Q: The target is the heterotrimeric G protein gamma subunit GPG1 from Saccharomyces: MFYLSDIEEEASAGAEPTYNFWEVLLFSNTQENLVTVVGELHTLTDRVVHYKIEPESREVTATTLPSLLALLLEKRNQARRLYRDVLSMKMSELDWDIDDLFTQLQEELTRTDDTLSMYPRRRFYH

The starting minibinder is: SLSRRQRRLRQIFIAARRYARENLGDPDVDPVEFLRDVLADAGFSSELLRAENEEEFLEAFERLSEEEYEEFMDILRRL

The predicted pose of the binder on its target:
């Protein structure tokens, strides 16, 4: 389940900021961190999927399924925080491609939530 | 380390381009020229002022003492 629209509504209420150099630097850094975490979600979701259907992956990796699920949940929460931070800066016009990043994030969060839903022990991961 | 300052400088170059586009109306700024002008105006005497491209700027940036690095960052904070 994905809630980007709820986050977007909250963040859009403020006035346009004045852009000093340091603010531009912080936005650029936060946006790049979001790009990184979107990629990590993709990779971790694939690892969880392959862990379940590929016995060789279970035997070769030192990482256990509970550890993978915990890390995936941690990165999901991190991605949502970074998205909120990017929106709250109200500087999205600095990157004309940023809507592509948000689309990718939505796709990865949907995949992540679908993958996590396959494990009924959600109380373990809250 | 080298990769830490390299990552930092890459972000500074991106910020310089964005800043110039939005605040100065210059979408094609050379971030090295921009930063040299900023540093010269602030009186920051350094090898950075002689860099002609991004690679030379990075090399000079890596050679900054910690004191020079912090002064550089303080100049950017005031911009």
């Amino acid at each position: 389940m994905f809630y980007l629209s709820d986050i977007e509504e909250e963040a859009s209420a403020g006035a346009e900021p004045t852009y000093n150099f340091w603010e531009v630097l912080l936005f650029s850094n936060t946006q790049e961190n979001l790009v990184t975490v979107v990629g990590e979600l993709h990779t971790l979701t694939d690892r969880v999927v392959h862990y379940k259907i590929e016995p060789e992956s279970r035997e070769v990796t030192a990482t256990t399924l509970p550890s993978l699920l915990a890390l995936l949940l941690e990165k999901r929460n991190q991605a949502r925080r970074l998205y909120r931070d990017v929106l709250s800066m109200k500087m999205s016009e600095l990157d004309w491609d940023i809507d592509d990043l948000f689309t990718q994030l939505q796709e990865e969060l949907t995949r992540t939530d679908d993958t996590l839903s396959m494990y009924p022990r959600r109380r373990f991961y809250h | 380390s080298l990769s830490r300052r390299q990552r930092r400088l890459r972000q500074i170059f991106i910020a310089a381009r964005r800043y110039a586009r939005e605040n100065l109306g210059d979408p094609d700024v050379d971030p090295v020229e921009f930063l040299r002008d900023v540093l010269a105006d602030a009186g920051f005497s350094s090898e950075l002022l002689r860099a002609e491209n991004e690679e030379e700027f990075l090399e000079a940036f890596e050679r900054l003492s910690e004191e020079e690095y912090e002064e550089f960052m303080d100049i950017l904070r005031r911009l």

A: Every structure and binding outcome here is computed, and none is measured.

Q: Is the binder's A15→I + A16→I + Y19→R variant an upgrade or a downgrade?

A: A large predicted downgrade. In the starting design, these first-helix residues all touch target F21, with A15 also against V24 and L25, and Y19 against N20. The variant has no reliable pose. Crowding is plausible, but no single swap can be blamed.

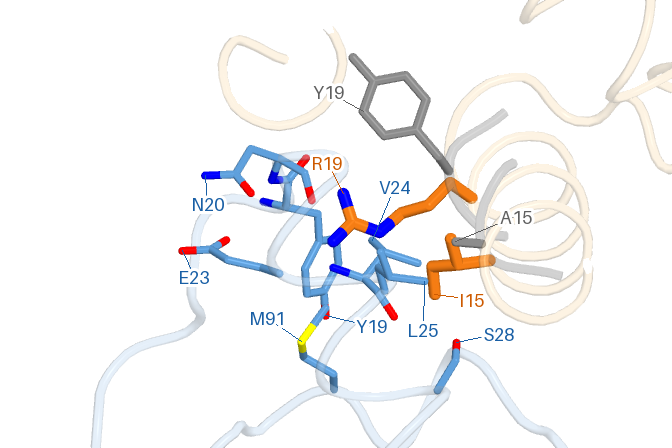
A15→I and Y19→R overlaid on the earlier pose near target N20, V24 and L25, with old side chains gray, new ones orange and target residues blue. Throughout, dashed lines are the polar contacts of just the one model drawn; the text counts only contacts that most of the models share.

Q: Does R10→N + R18→L + L76→Y weaken binding?

A: Yes, severely, in the prediction, and the binder finds no dependable placement. R10 has no lasting contact to lose, but leucine cannot replace R18's hydrogen bonds to target S28 and Q31. Tyrosine might also fit poorly where L76 meets target F21 and W22.

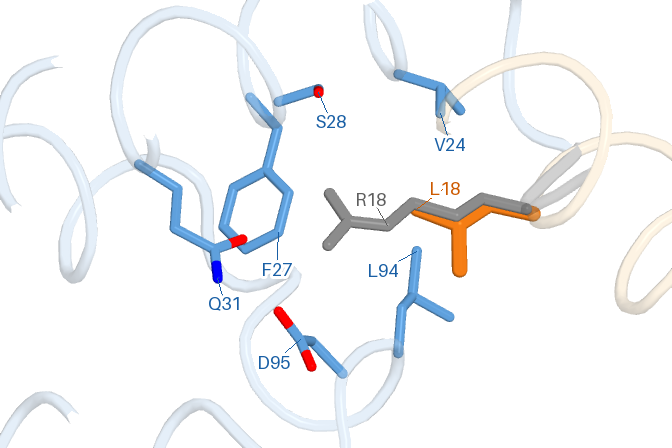
R18→L beside target V24, S28 and Q31.

Q: Would R8→M + E22→R be a step backward?

A: No, a predicted step forward, making this the current lead. Position 8 goes from grazing the target to having no stable contact. R22 keeps glutamate's contact with target L94, reaches E16 and Y19, hydrogen-bonds to P17's backbone and forms a salt bridge with E93. Positive charge likely suits this acidic patch, though the swap is not isolated. Binder Q11 loses its hydrogen bond to target E32.

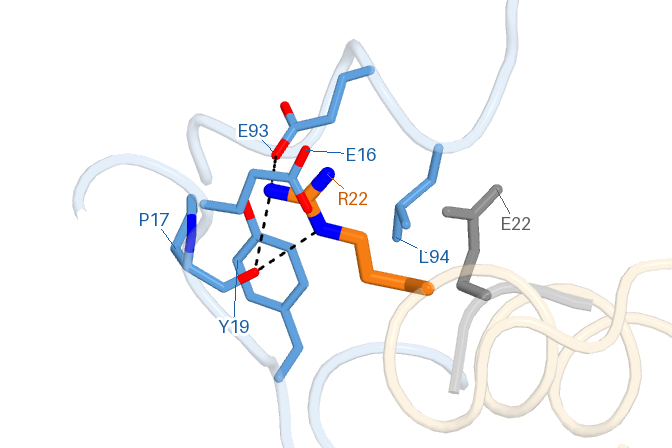
E22→R among target E16, P17, Y19, E93 and L94.

Q: Is I12→T + S45→E + L79→Q an upgrade or a downgrade?

A: A computed upgrade, and all three carry forward. Terminal Q79 still rests on target F21 and adds a backbone-to-backbone hydrogen bond with it. T12 keeps F21 but gives up L25, binder A16 loses F21, and position 45 stays unengaged. The new bond may help, but the credit is shared.

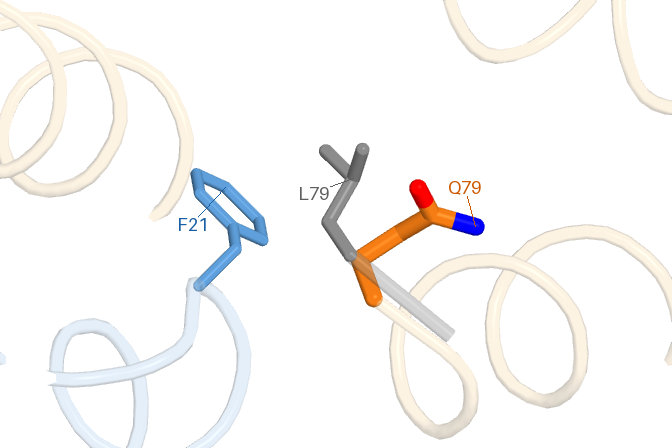
L79→Q beside target F21.

Q: Does R50→E weaken binding?

A: No, predicted binding looks about the same, so the current lead stays. Neither side chain at this loop position holds on to the target, which probably explains why reversing the charge matters little.

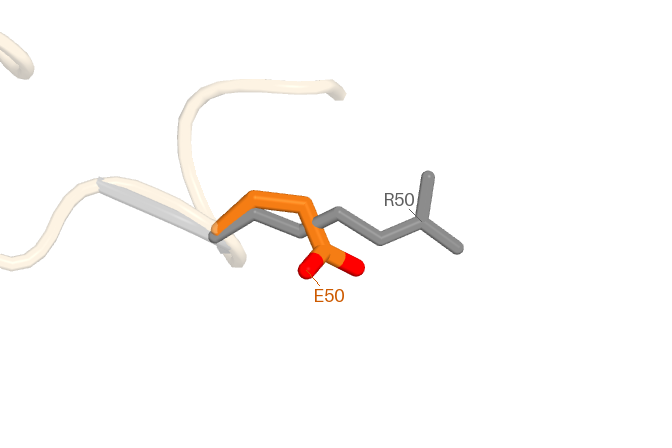
R50→E, with the old binder overlaid on the new pose and no target residue near enough to draw.

Q: Would R18→V be a step backward?

A: Yes, modelled binding worsens sharply. In the current lead, R18 lies against target V24, hydrogen-bonds to S28 and Q31, and forms a salt bridge with D95. Short, nonpolar valine keeps only V24. A new hydrogen bond from binder Q11 to target S28 apparently cannot compensate.

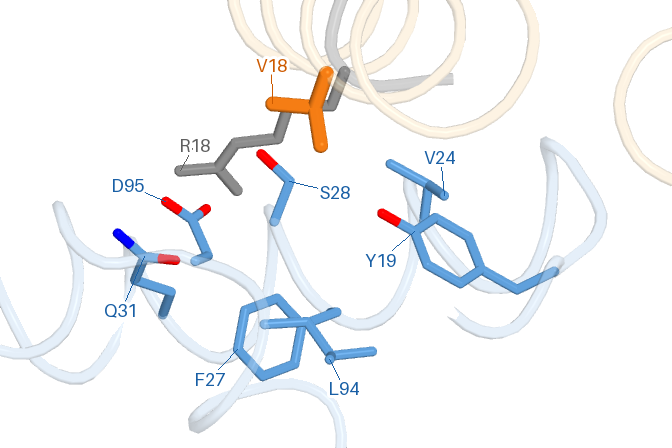
R18→V near target V24, S28, Q31 and D95.

Q: Is Q11→F + A15→W + R18→Y an upgrade or a downgrade?

A: A steep predicted downgrade, with a shifted pose. F11 spreads from target E32 onto L25, S28 and N29, but W15 loses L25, and Y18 abandons arginine's partners for target Y19 and L94. Binder Y19 also leaves target N20 and F21. The added bulk may force the helix out of position.

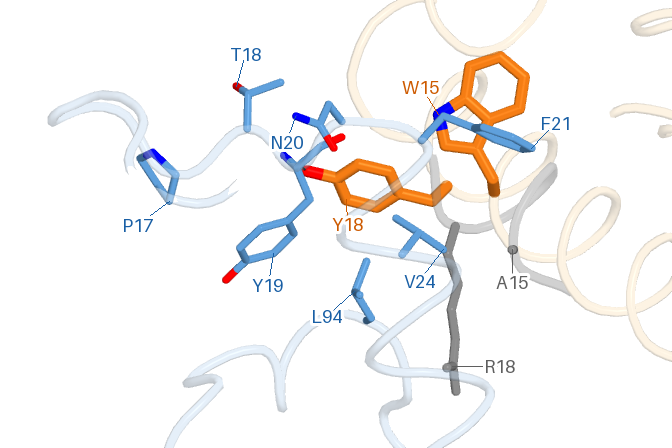
R18→Y and A15→W near target Y19, F21, V24 and L94.

Q: Does Y19→L + L35→F weaken binding?

A: Yes, greatly, by prediction, and no credible pose emerges. Binder Y19's ring covers target N20 and F21, while L35 only brushes F21. Losing that ring or crowding position 35 could be responsible.

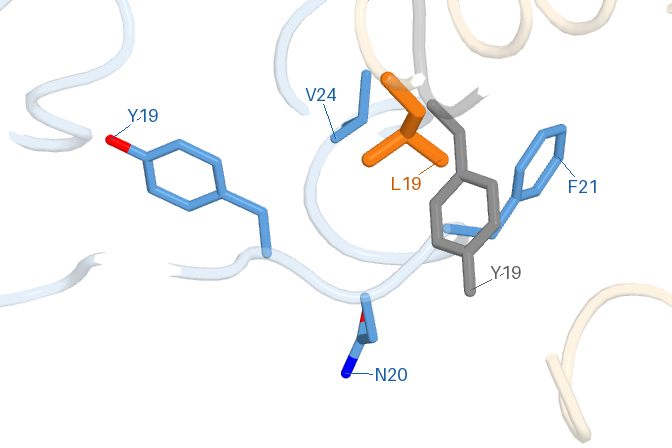
Binder Y19→L near target N20, F21 and V24.

Q: Would Q11→I be a step backward?

A: No, it is a predicted step forward and becomes the current lead. Glutamine touches only target E32, whereas isoleucine lies across S28, N29 and E32, and binder R7 gains a hydrogen bond to target N33. Even polar residues offer carbon surfaces, which a branched hydrophobic side chain seems to cover well.

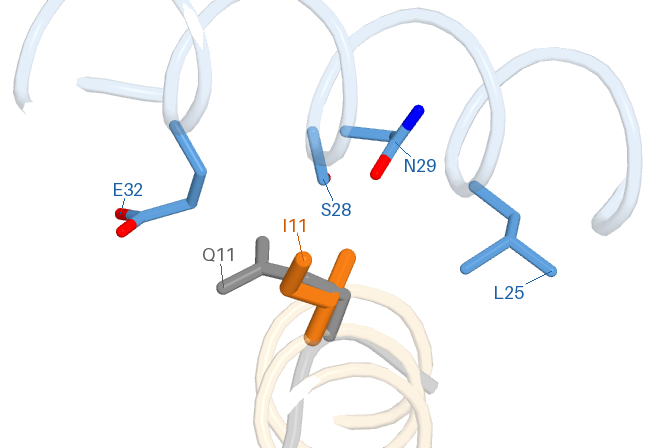
Q11→I against target S28, N29 and E32.

Q: Is I11→A + R18→K + E66→D an upgrade or a downgrade?

A: A major computed downgrade. A11 retains only target N29, and binder R7's bond to N33 disappears. K18 keeps target V24, Q31 and D95 but misses S28. Position 66 makes no steady contact either way. The losses at 11 and 18 may both count.

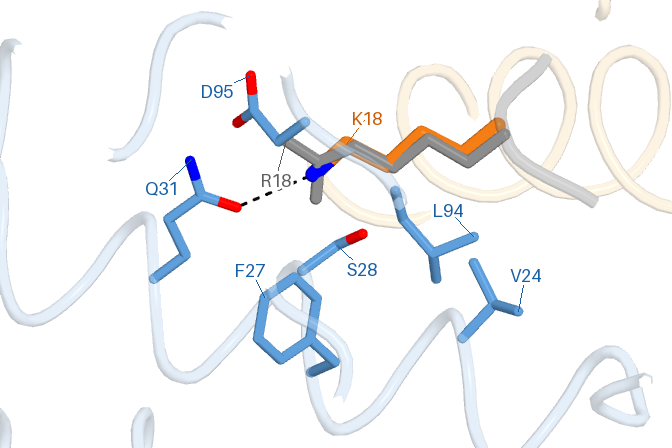
R18→K near target S28, Q31 and D95.

Q: Does R18→Q + R77→K weaken binding?

A: Yes, the predicted drop is large. K77 meets target W22 as arginine does, but shorter, neutral Q18 holds only S28, losing V24, Q31 and the D95 salt bridge. That makes position 18 the likelier cause.

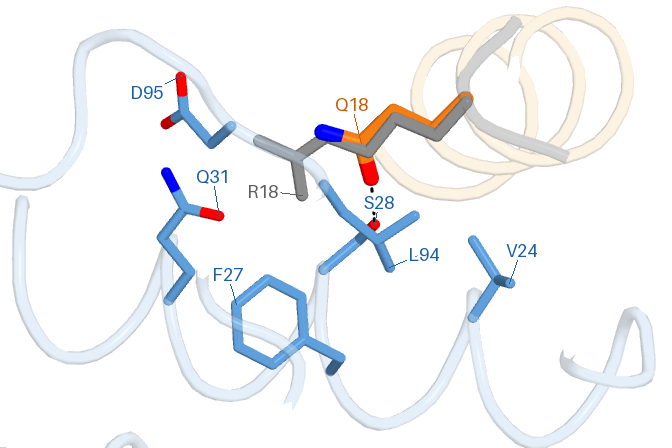
R18→Q near target V24, S28, Q31 and D95.

Q: Would R18→K + F34→L be a step backward?

A: Yes, expected binding worsens. Here lysine keeps all of arginine's partners, while L34, on the second helix, loses phenylalanine's contact with target F21. That gap may be the cost, although lysine could also hold the same partners less well.

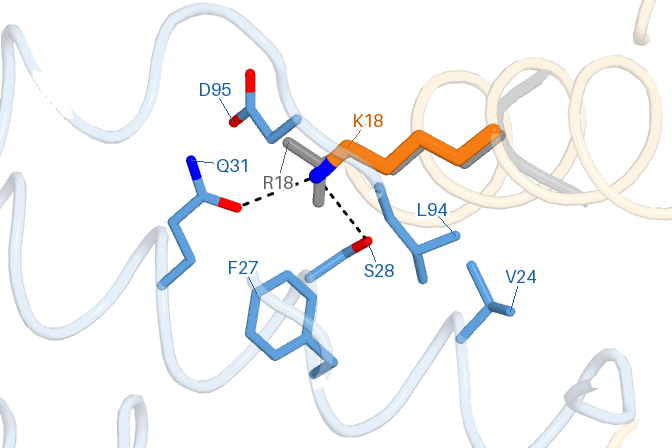
R18→K among target V24, S28, Q31 and D95.

Q: Is R10→K + T12→V + A15→M an upgrade or a downgrade?

A: A heavy predicted downgrade, leaving the pose uncertain. In the current lead, R10 forms a salt bridge with target E32, T12 touches F21, and A15 nestles among F21, V24 and L25. Methionine's extra bulk is a suspect, since the other swaps are conservative.

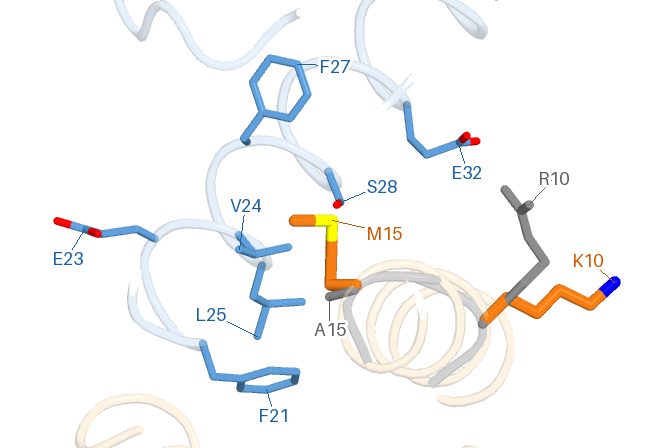
A15→M and R10→K overlaid on the earlier pose near target F21, V24, L25 and E32.

Q: Does A15→H + N23→K + F34→Y weaken binding?

A: Yes, drastically, in the model, with no trustworthy pose. Histidine puts a polar ring in alanine's hydrophobic niche. The other swaps alter N23, which touches target T18 and hydrogen-bonds to target Y19's backbone, and F34, which meets F21. Any could contribute.

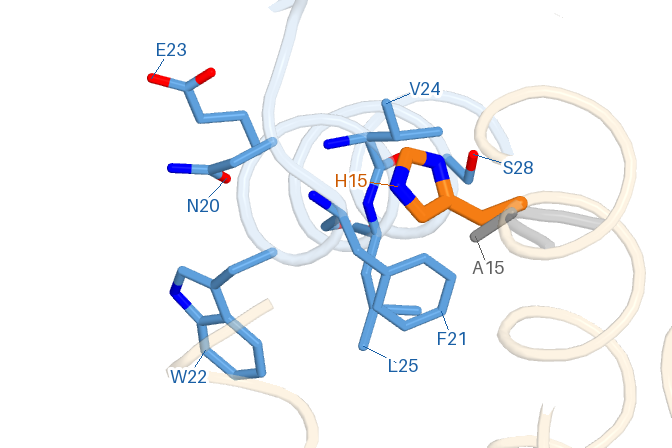
A15→H overlaid on the earlier pose near target F21, V24 and L25.

Q: Would A15→L be a step backward?

A: Yes, predicted binding worsens greatly, and this swap alone leaves no convincing pose. Leucine's chemistry suits target F21, V24 and L25, so size is the likely problem. That fits the poor showing of every design with a larger residue here.

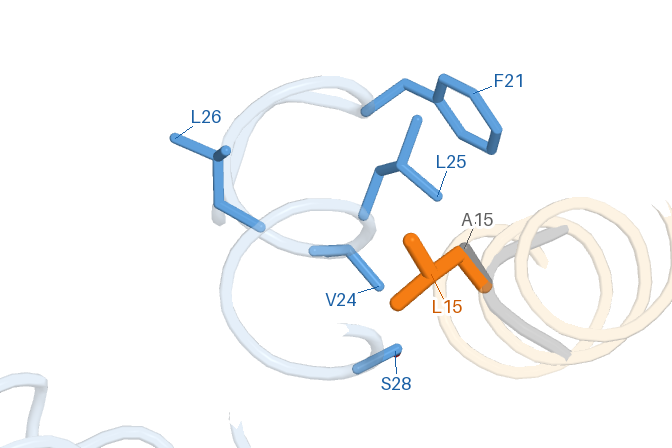
A15→L overlaid on the earlier pose near target F21, V24 and L25.

Q: Is R18→Y an upgrade or a downgrade?

A: A predicted downgrade. Tyrosine keeps target V24 and the Q31 hydrogen bond, and lies against F27, L94 and D95. However, the S28 bond and the salt bridge go, as does binder Q79's backbone bond to target F21. Broader packing may explain why it suffers less than valine, yet it seems unable to replace arginine's polar bonds.

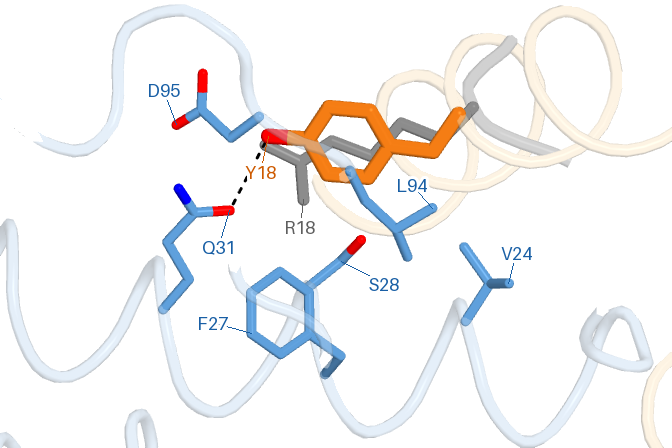
R18→Y among target V24, F27, Q31, L94 and D95.

Q: Which design comes out best overall?

A: The one carrying R8→M + Q11→I + I12→T + E22→R + S45→E + L79→Q, which has a confidently modelled interface and is predicted to bind far better than the start: SLSRRQRMLRITFIAARRYARRNLGDPDVDPVEFLRDVLADAGFESELLRAENEEEFLEAFERLSEEEYEEFMDILRRQ

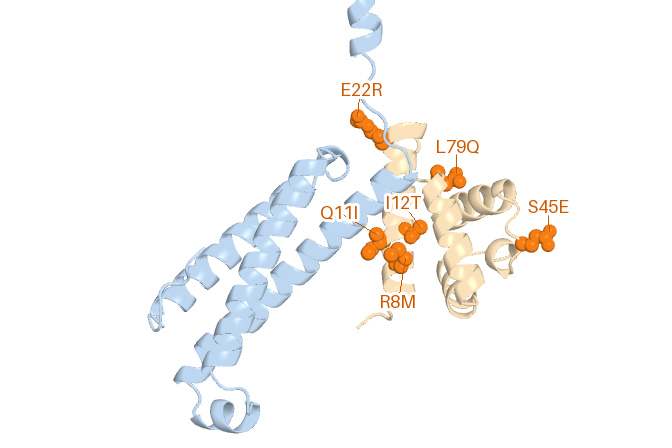
The final complex, with the target pale blue, the binder pale orange and side chains that differ from the start as orange spheres.

Q: What does this target want from a binder?

A: The predictions favor a close fit around target F21, V24 and L25, centered on a tiny alanine at binder position 15. Binder T12, Y19, F34, L76 and Q79 surround target F21, while M73, L76 and R77 cover W22. The rings at 19 and 34 look worth keeping, though neither is changed alone.

Around that core, they favor arginine at 18 for target S28, Q31 and D95, and isoleucine at 11 across S28, N29 and E32. With less direct evidence, they support arginine at 22 for target E16 and E93, R10 for E32, R7 for N33, and N23 for target Y19's backbone.

They argue against enlarging position 15 or replacing R18, especially with a short, uncharged side chain. Reversing the charge at position 50, away from the interface, offers no predicted gain.